Engineer: The target is a Pseudomonadota protein containing a peptidase S24/S26A/S26B/S26C domain, and the binder is a nanobody.

Target sequence: MTEGCAANEPYALRVMGDSMEPEFPDGIVIIVEPGGVLQSGSYVVAMHEGQHIFRQLVIEEGERWLLCPLKEGYPTLEISGSSAIKGVVVQKAGRRRADRKHYY

Starting nanobody: EVQLVESGGGLVKPGGSLRLSCAASGFTLSTFDMFWFRQAPGKEREFVSAIFTDGDTAYADSVKGRFTISRDNAKNSLYLQMNSLRAEDTAVYYCVTQEEVRYYYYAYWGQGTLVTVSS

Predicted structure:
């Protein structure tokens, strides 16, 4: 589903939740390359049940593609293959909250 | 039509400063997340900084503390103040916005402005 050159450009997302802690804390910014190389161990953004989800890709024997959280307590999800993957995370960056002041 | 036009690039000595500007047209800049990316010769495009619609910002570790992203809603413009410049900051800098349409992210990129940091 590509419309011109924009479909292959990197994009940025803010991580919501703690499923990828400690490597990707809640609120961190991730940079996603839609054309990035997929391999087992890659961090990916995929579509699952109509939502973007951020997980670690694990490819097991028999072409089983799994979306694995880094934090315990979240389910590992099986996907049908690479078509569910929207891109590979290639960079992360910390978030700063707007206009904060500290008084002591 | 969406357009992003960068300016302010140039040659600067290490330790120097530059301020990049990006004039937006065809949309209201304050209602979209805005980004700076850069691409050094022979390298892949790299995220530099973001300012989100709620005012939160983000910076690549390599520029944190030296670069400041900002916007001026009245001028529909995005800025990148670059201080303490280093040779490794040499790159074409791109102003970028993005939108999600039916589960896909579409990025809109300016033409870029060249920053060269050299003695």
């Amino acid at each position: 589903m590509t419309e011109g050159c924009a479909a292959n450009e990197p994009y940025a997302l803010r991580v919501m939740g703690d499923s990828m802690e400690p490597e990707f804390p809640d609120g961190i910014v991730i940079i996603v390359e839609p054309g990035g190389v997929l391999q087992s161990g890659s961090y990916v953004v995929a579509m699952h049940e109509g939502q973007h989800i951020f997980r670690q890709l694990v490819i097991e024997e028999g072409e089983r593609w799994l979306l694995c959280p880094l934090k315990e307590g979240y389910p590992t999800l099986e996907i049908s293959g690479s078509s569910a993957i929207k891109g590979v995370v290639v960079q992360k960056a910390g978030r700063r909250r707007a206009d904060r002041k500290h008084y002591y | 039509e969406v357009q992003l036009v960068e300016s302010g690039g140039g040659l600067v000595k290490p330790g120097g400063s530059l301020r990049l500007s990006c004039a937006a047209s065809g949309f209201t800049l304050s209602t979209f997340d805005m980004f700076w990316f850069r691409q050094a010769p022979g390298k892949e495009r790299e995220f530099v900084s973001a300012i989100f619609t709620d005012g939160d910002t983000a910076y690549a570790d390599s520029v944190k503390g030296r670069f400041t992203i900002s916007r001026d809603n009245a001028k529909n413009s995005l800025y990148l103040q670059m201080n303490s410049l280093r040779a490794e900051d040499t790159a074409v800098y791109y102003c970028v916005t993005q939108e999600e349409v039916r589960y896909y992210y579409y990025a809109y990129w300016g033409q870029g402005t060249l920053v060269t940091v050299s003695s």

Where on the target does it sit?

Analyst: Across strands bearing Y11 to R14, V29, I31, M47 and H52, and against loops around E9 and R95. All structures and binding effects here are computed, not measured. Numbering runs sequentially along each chain, without an antibody scheme.

Engineer: The starting design is the running best. What does R102K in CDR3 do?

Analyst: Predicted binding is essentially unchanged. Neither arginine nor lysine keeps a steady hold on the target, and the substitution is not kept.

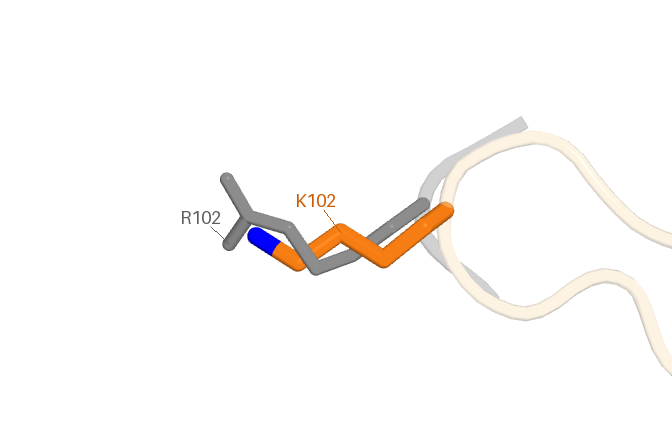
R102K, with no target residue near enough to draw; close-ups show old side chains in gray, new ones in orange and target residues in blue. In every panel, a dashed line is a polar contact in that particular model; the text follows the consensus of the predictions, so the two can differ.

Engineer: How about Q98L with Y104W, both in CDR3?

Analyst: The pair is predicted to diminish binding. Tryptophan rests against target P34 and K86, where tyrosine only grazes K86. Leucine meets target Y11 but cannot make glutamine's hydrogen bond to the A12 backbone, a loss that may outweigh the added packing.

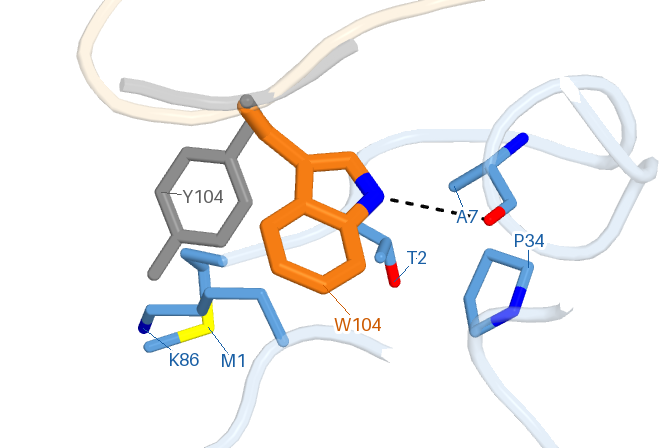
Y104W with target M1, T2, A7, P34 and K86.

Engineer: And F52Y in CDR2?

Analyst: The predicted effect is neutral. The ring keeps target R14 and leaves V29, while the pose shifts and binder F47 picks up V29, perhaps compensating. The starting design stays.

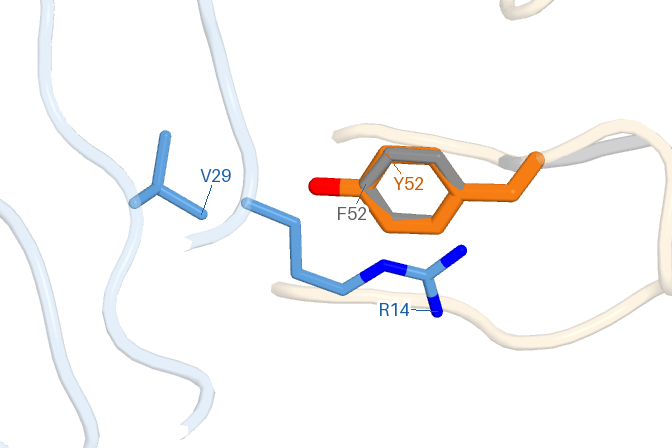
F52Y near target R14 and V29, with the old binder overlaid on the new pose.

Engineer: What about D54E and T57D in that loop?

Analyst: This variant is less likely to bind, by the model. Beforehand, D54 forms a salt bridge with target R14, and T57 pairs backbone to backbone with target R96. The variant cannot be placed reliably, so its contacts offer no explanation.

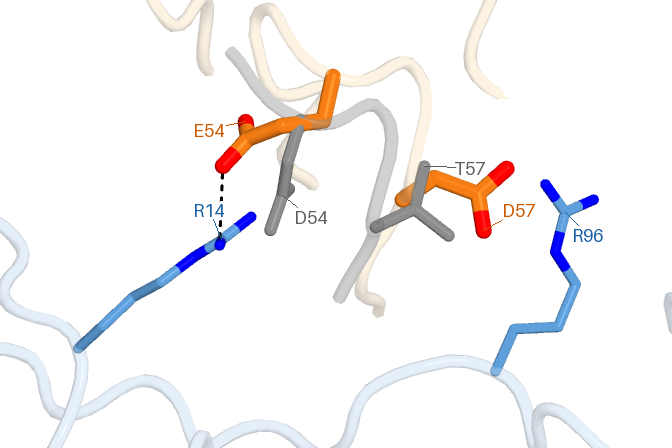
T57D and D54E with target R14 and R96.

Engineer: What happens with Q98T?

Analyst: It is predicted to boost binding and becomes the running best. Threonine keeps the hydrogen bond to the target's A12 backbone and adds contact with Y11. A short side chain with both a hydroxyl and a methyl seems to suit this spot, though the pose also shifts, bringing binder F35 onto target V29.

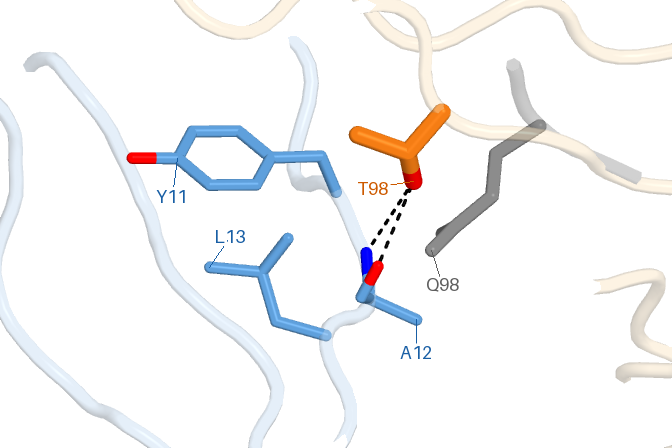
Q98T with target Y11, A12 and L13.

Engineer: With T98 in place, what do F52L and Y103N do?

Analyst: Together they are computed to be unfavorable. Asparagine preserves tyrosine's contact with target M47 and its backbone hydrogen bond to H52. Leucine touches target R14 but no longer V29, a plausible cost, although neither substitution is isolated.

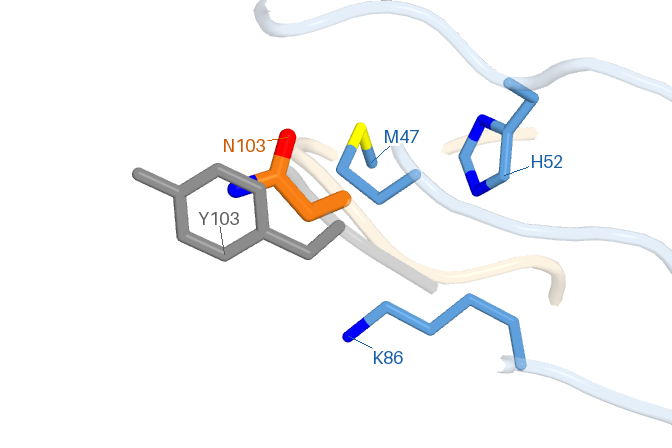
Y103N with target M47, H52 and K86.

Engineer: And F35I, in CDR1?

Analyst: The predicted effect is negative. Phenylalanine spans target A12 and V29, whereas isoleucine reaches only A12. The smaller, branched side chain probably covers this hydrophobic patch less well.

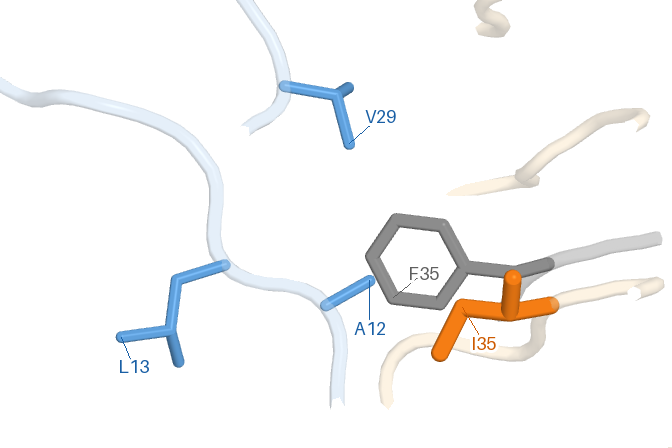
F35I with target A12, L13 and V29.

Engineer: How does T98A with Y105V fare?

Analyst: It is predicted to diminish binding sharply. Alanine still touches target Y11 but has no hydroxyl for the A12 backbone. Valine retains target Y11 and H52 while giving up L13 and V45, which the broad tyrosine ring also covers. Either loss could matter.

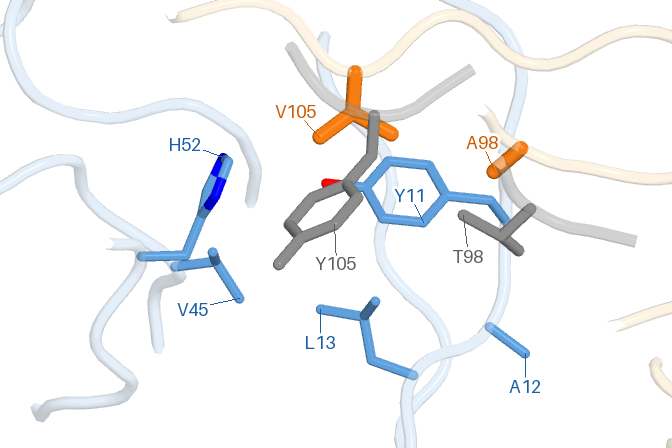
Y105V and T98A with target Y11, A12, L13, V45 and H52.

Engineer: What about R102K together with Y103P?

Analyst: This variant is more likely to bind, by the model, and both substitutions carry forward. Where arginine only brushes target M47 and H52, lysine lies against M47 and hydrogen-bonds to the G50 backbone. Proline keeps tyrosine's contacts with target M47 and H52 and adds K86. Its ring restricts the backbone and may steady CDR3, but the gain belongs to the pair.

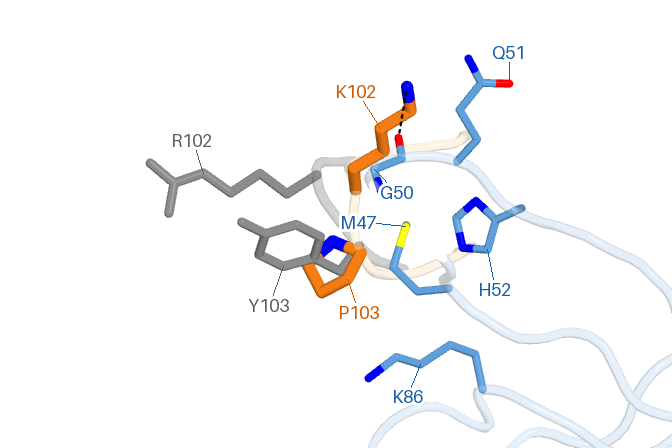
Y103P and R102K with target M47, G50, Q51, H52 and K86.

Engineer: What does F32R do in CDR1?

Analyst: It makes little difference to predicted binding. Neither side chain engages the target consistently, and the running best keeps F32.

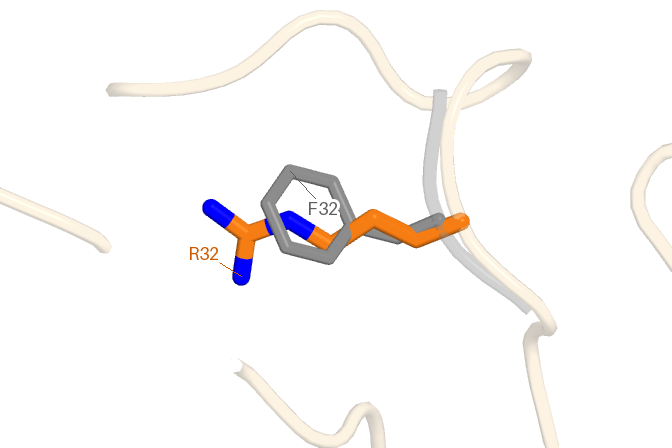
F32R, with no target residue close enough to show.

Engineer: And F52L with A58K, in CDR2?

Analyst: The predicted effect is strongly negative. Alanine only skims target R95, while lysine hydrogen-bonds to the G27 backbone and touches V29. Leucine again loses V29, so the lysine's contacts may be no replacement for an aromatic ring there, though lysine could carry its own cost.

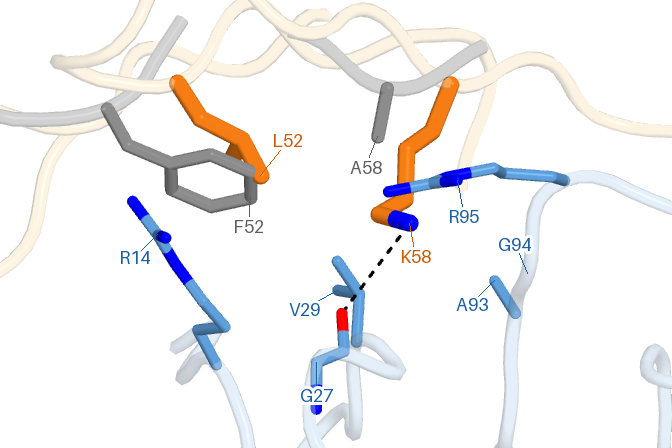
A58K and F52L with target R14, G27, V29 and A93 to R95.

Engineer: How about D54W and P103Q?

Analyst: That variant is much less likely to bind, by the model. Tryptophan leans on target R14 but cannot pair with its charge as aspartate does. Glutamine keeps the backbone hydrogen bond to target H52 yet loses M47 and K86, and binder K102 lets go of target M47 and G50. Both loops may contribute.

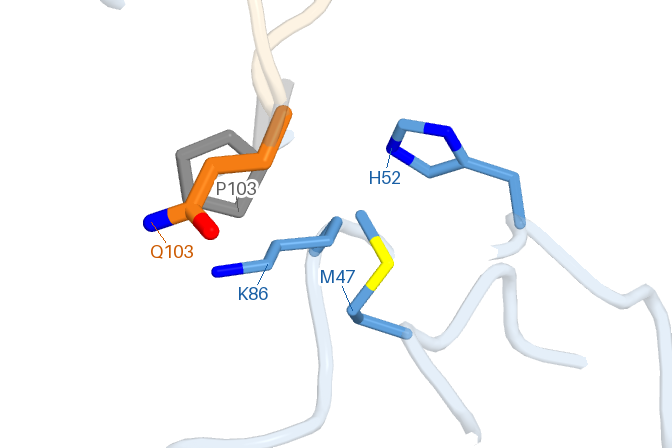
P103Q with target M47, H52 and K86.

Engineer: What does F52Y do on the current running best?

Analyst: Here it is computed to be highly unfavorable. Phenylalanine sits against target R14 and V29, but the tyrosine variant has no dependable pose, so the cause is unclear. A substitution tolerated in one background need not be tolerated in another.

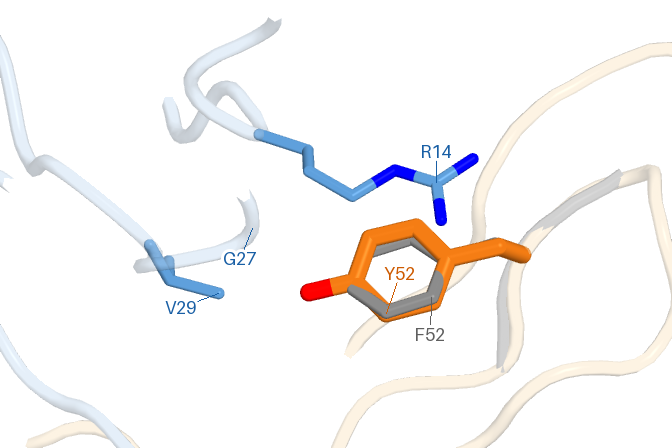
F52Y near target R14, G27 and V29, with the variant overlaid on the earlier design's pose.

Engineer: And F35M?

Analyst: It is predicted to diminish binding greatly. Like isoleucine, methionine keeps target A12 and loses V29, and here binder T98 also loses its hydrogen bond to A12. Hydrophobicity alone seems insufficient at position 35, where the flat ring probably matters.

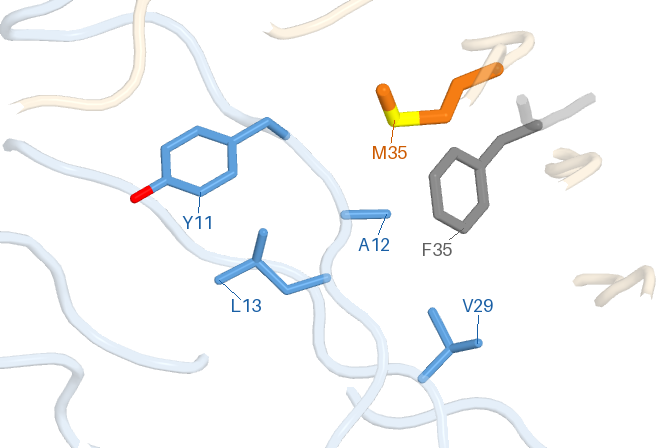
F35M with target Y11, A12, L13 and V29.

Engineer: What comes of T98N with P103G?

Analyst: A large negative effect is predicted. Asparagine, though polar, touches target Y11 without threonine's bond to A12. Glycine keeps the backbone bond to target H52 but loses proline's packing, and binder K102 again releases target M47 and G50. That fits the idea that proline holds its neighbor in place, without proving it.

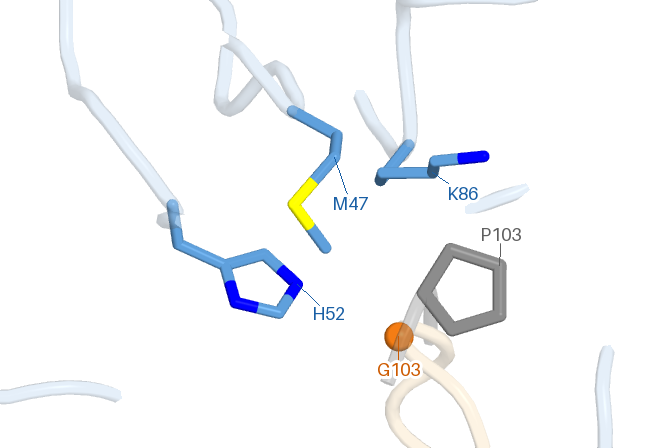
P103G with target M47, H52 and K86.

Engineer: How about A107I, further along CDR3?

Analyst: The model makes it far less likely to bind. Both side chains touch target E9 and Y11, but the pose shifts, separating binder F35 from target V29 and breaking the bond from binder T98 to target A12. The extra bulk may push the nanobody out of position.

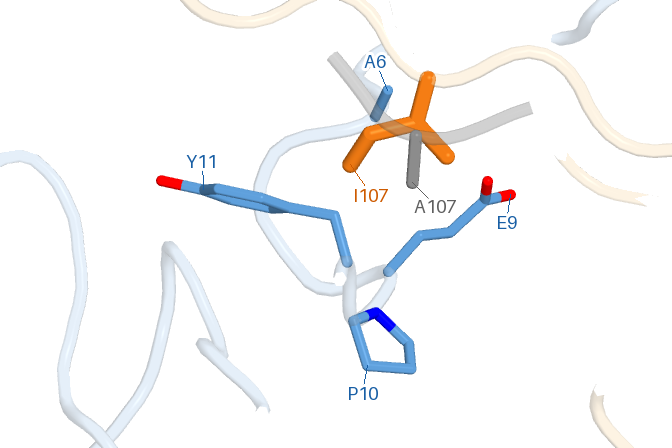
A107I with target A6, E9, P10 and Y11.

Engineer: And A58Q with K102R?

Analyst: Predicted binding stays about level, so neither is kept. Arginine makes the same contacts as lysine with target M47 and G50. Glutamine reaches the target's G27 backbone and meets R95 more fully than alanine, without a net gain for the pair.

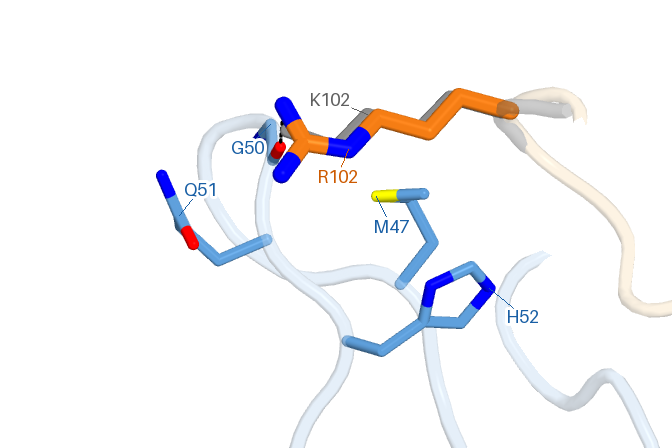
K102R with target M47, G50, Q51 and H52.

Engineer: What does A58R do alone?

Analyst: It is computed to be favorable and joins the running best. Where alanine hardly reaches target R95, arginine lies along G27 and G94 and hydrogen-bonds to both backbones. Glycines leave the backbone accessible, and the long side chain's guanidinium group can bridge them, apparently outweighing the like charge of nearby target R96.

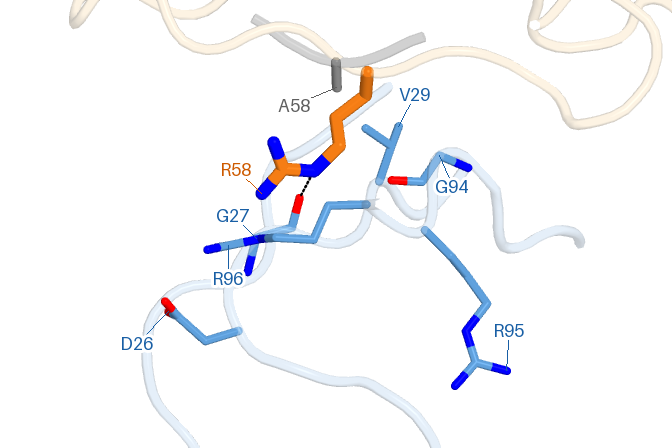
A58R with target D26, G27, V29 and G94 to R96.

Engineer: What about F52Y with R58W?

Analyst: The predicted effect is negative. Tyrosine keeps target R14 but trades V29 for contact and a hydrogen bond with G27. Tryptophan spreads over target G27, I28 and G94 to R96 without arginine's hydrogen bonds. Broader contact seemingly fails to repay these losses, though the substitutions cannot be judged separately.

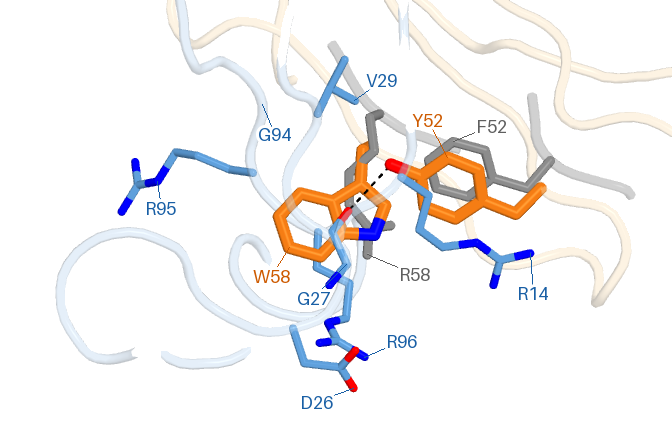
R58W and F52Y with target R14, D26, G27, V29 and G94 to R96.

Engineer: Which design stands as the best?

Analyst: The one carrying A58R, Q98T, R102K and Y103P. By the model, it is far more likely to bind than the start, and its interface is predicted with confidence.

Final sequence: EVQLVESGGGLVKPGGSLRLSCAASGFTLSTFDMFWFRQAPGKEREFVSAIFTDGDTRYADSVKGRFTISRDNAKNSLYLQMNSLRAEDTAVYYCVTTEEVKPYYYAYWGQGTLVTVSS

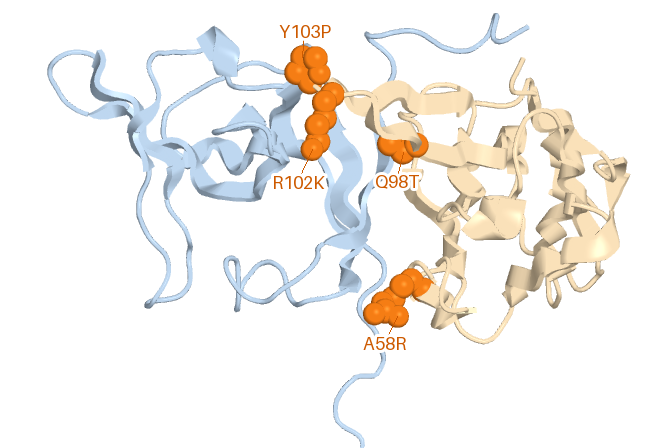
The whole final complex, with the target pale blue, the binder pale orange and side chains that differ from the start as orange spheres.

Engineer: So what does this target want from a binder?

Analyst: The predictions favor aromatic rings over its strands: binder F35 across target A12 and V29, F52 across target R14 and V29, and Y105 across target Y11, L13, V45 and H52. The case for F35 is clearest, since Y105 changes only in a pair. Framework F37, F47 and W109 add packing, and binder R45 forms a salt bridge with target E9, but those positions are never varied.

Around that core, they favor side chains that hydrogen-bond to the target's backbone: threonine at 98 for A12, arginine at 58 for G27 and G94, and lysine, or probably arginine, at 102 for G50. Proline at 103 and an aspartate at 54 facing target R14 also look preferable, on evidence from paired substitutions.

They disfavor aliphatic replacements for the rings, tyrosine at 52 in the later designs, isoleucine's bulk in place of alanine at 107, and residues at 98 that give up the bond to target A12.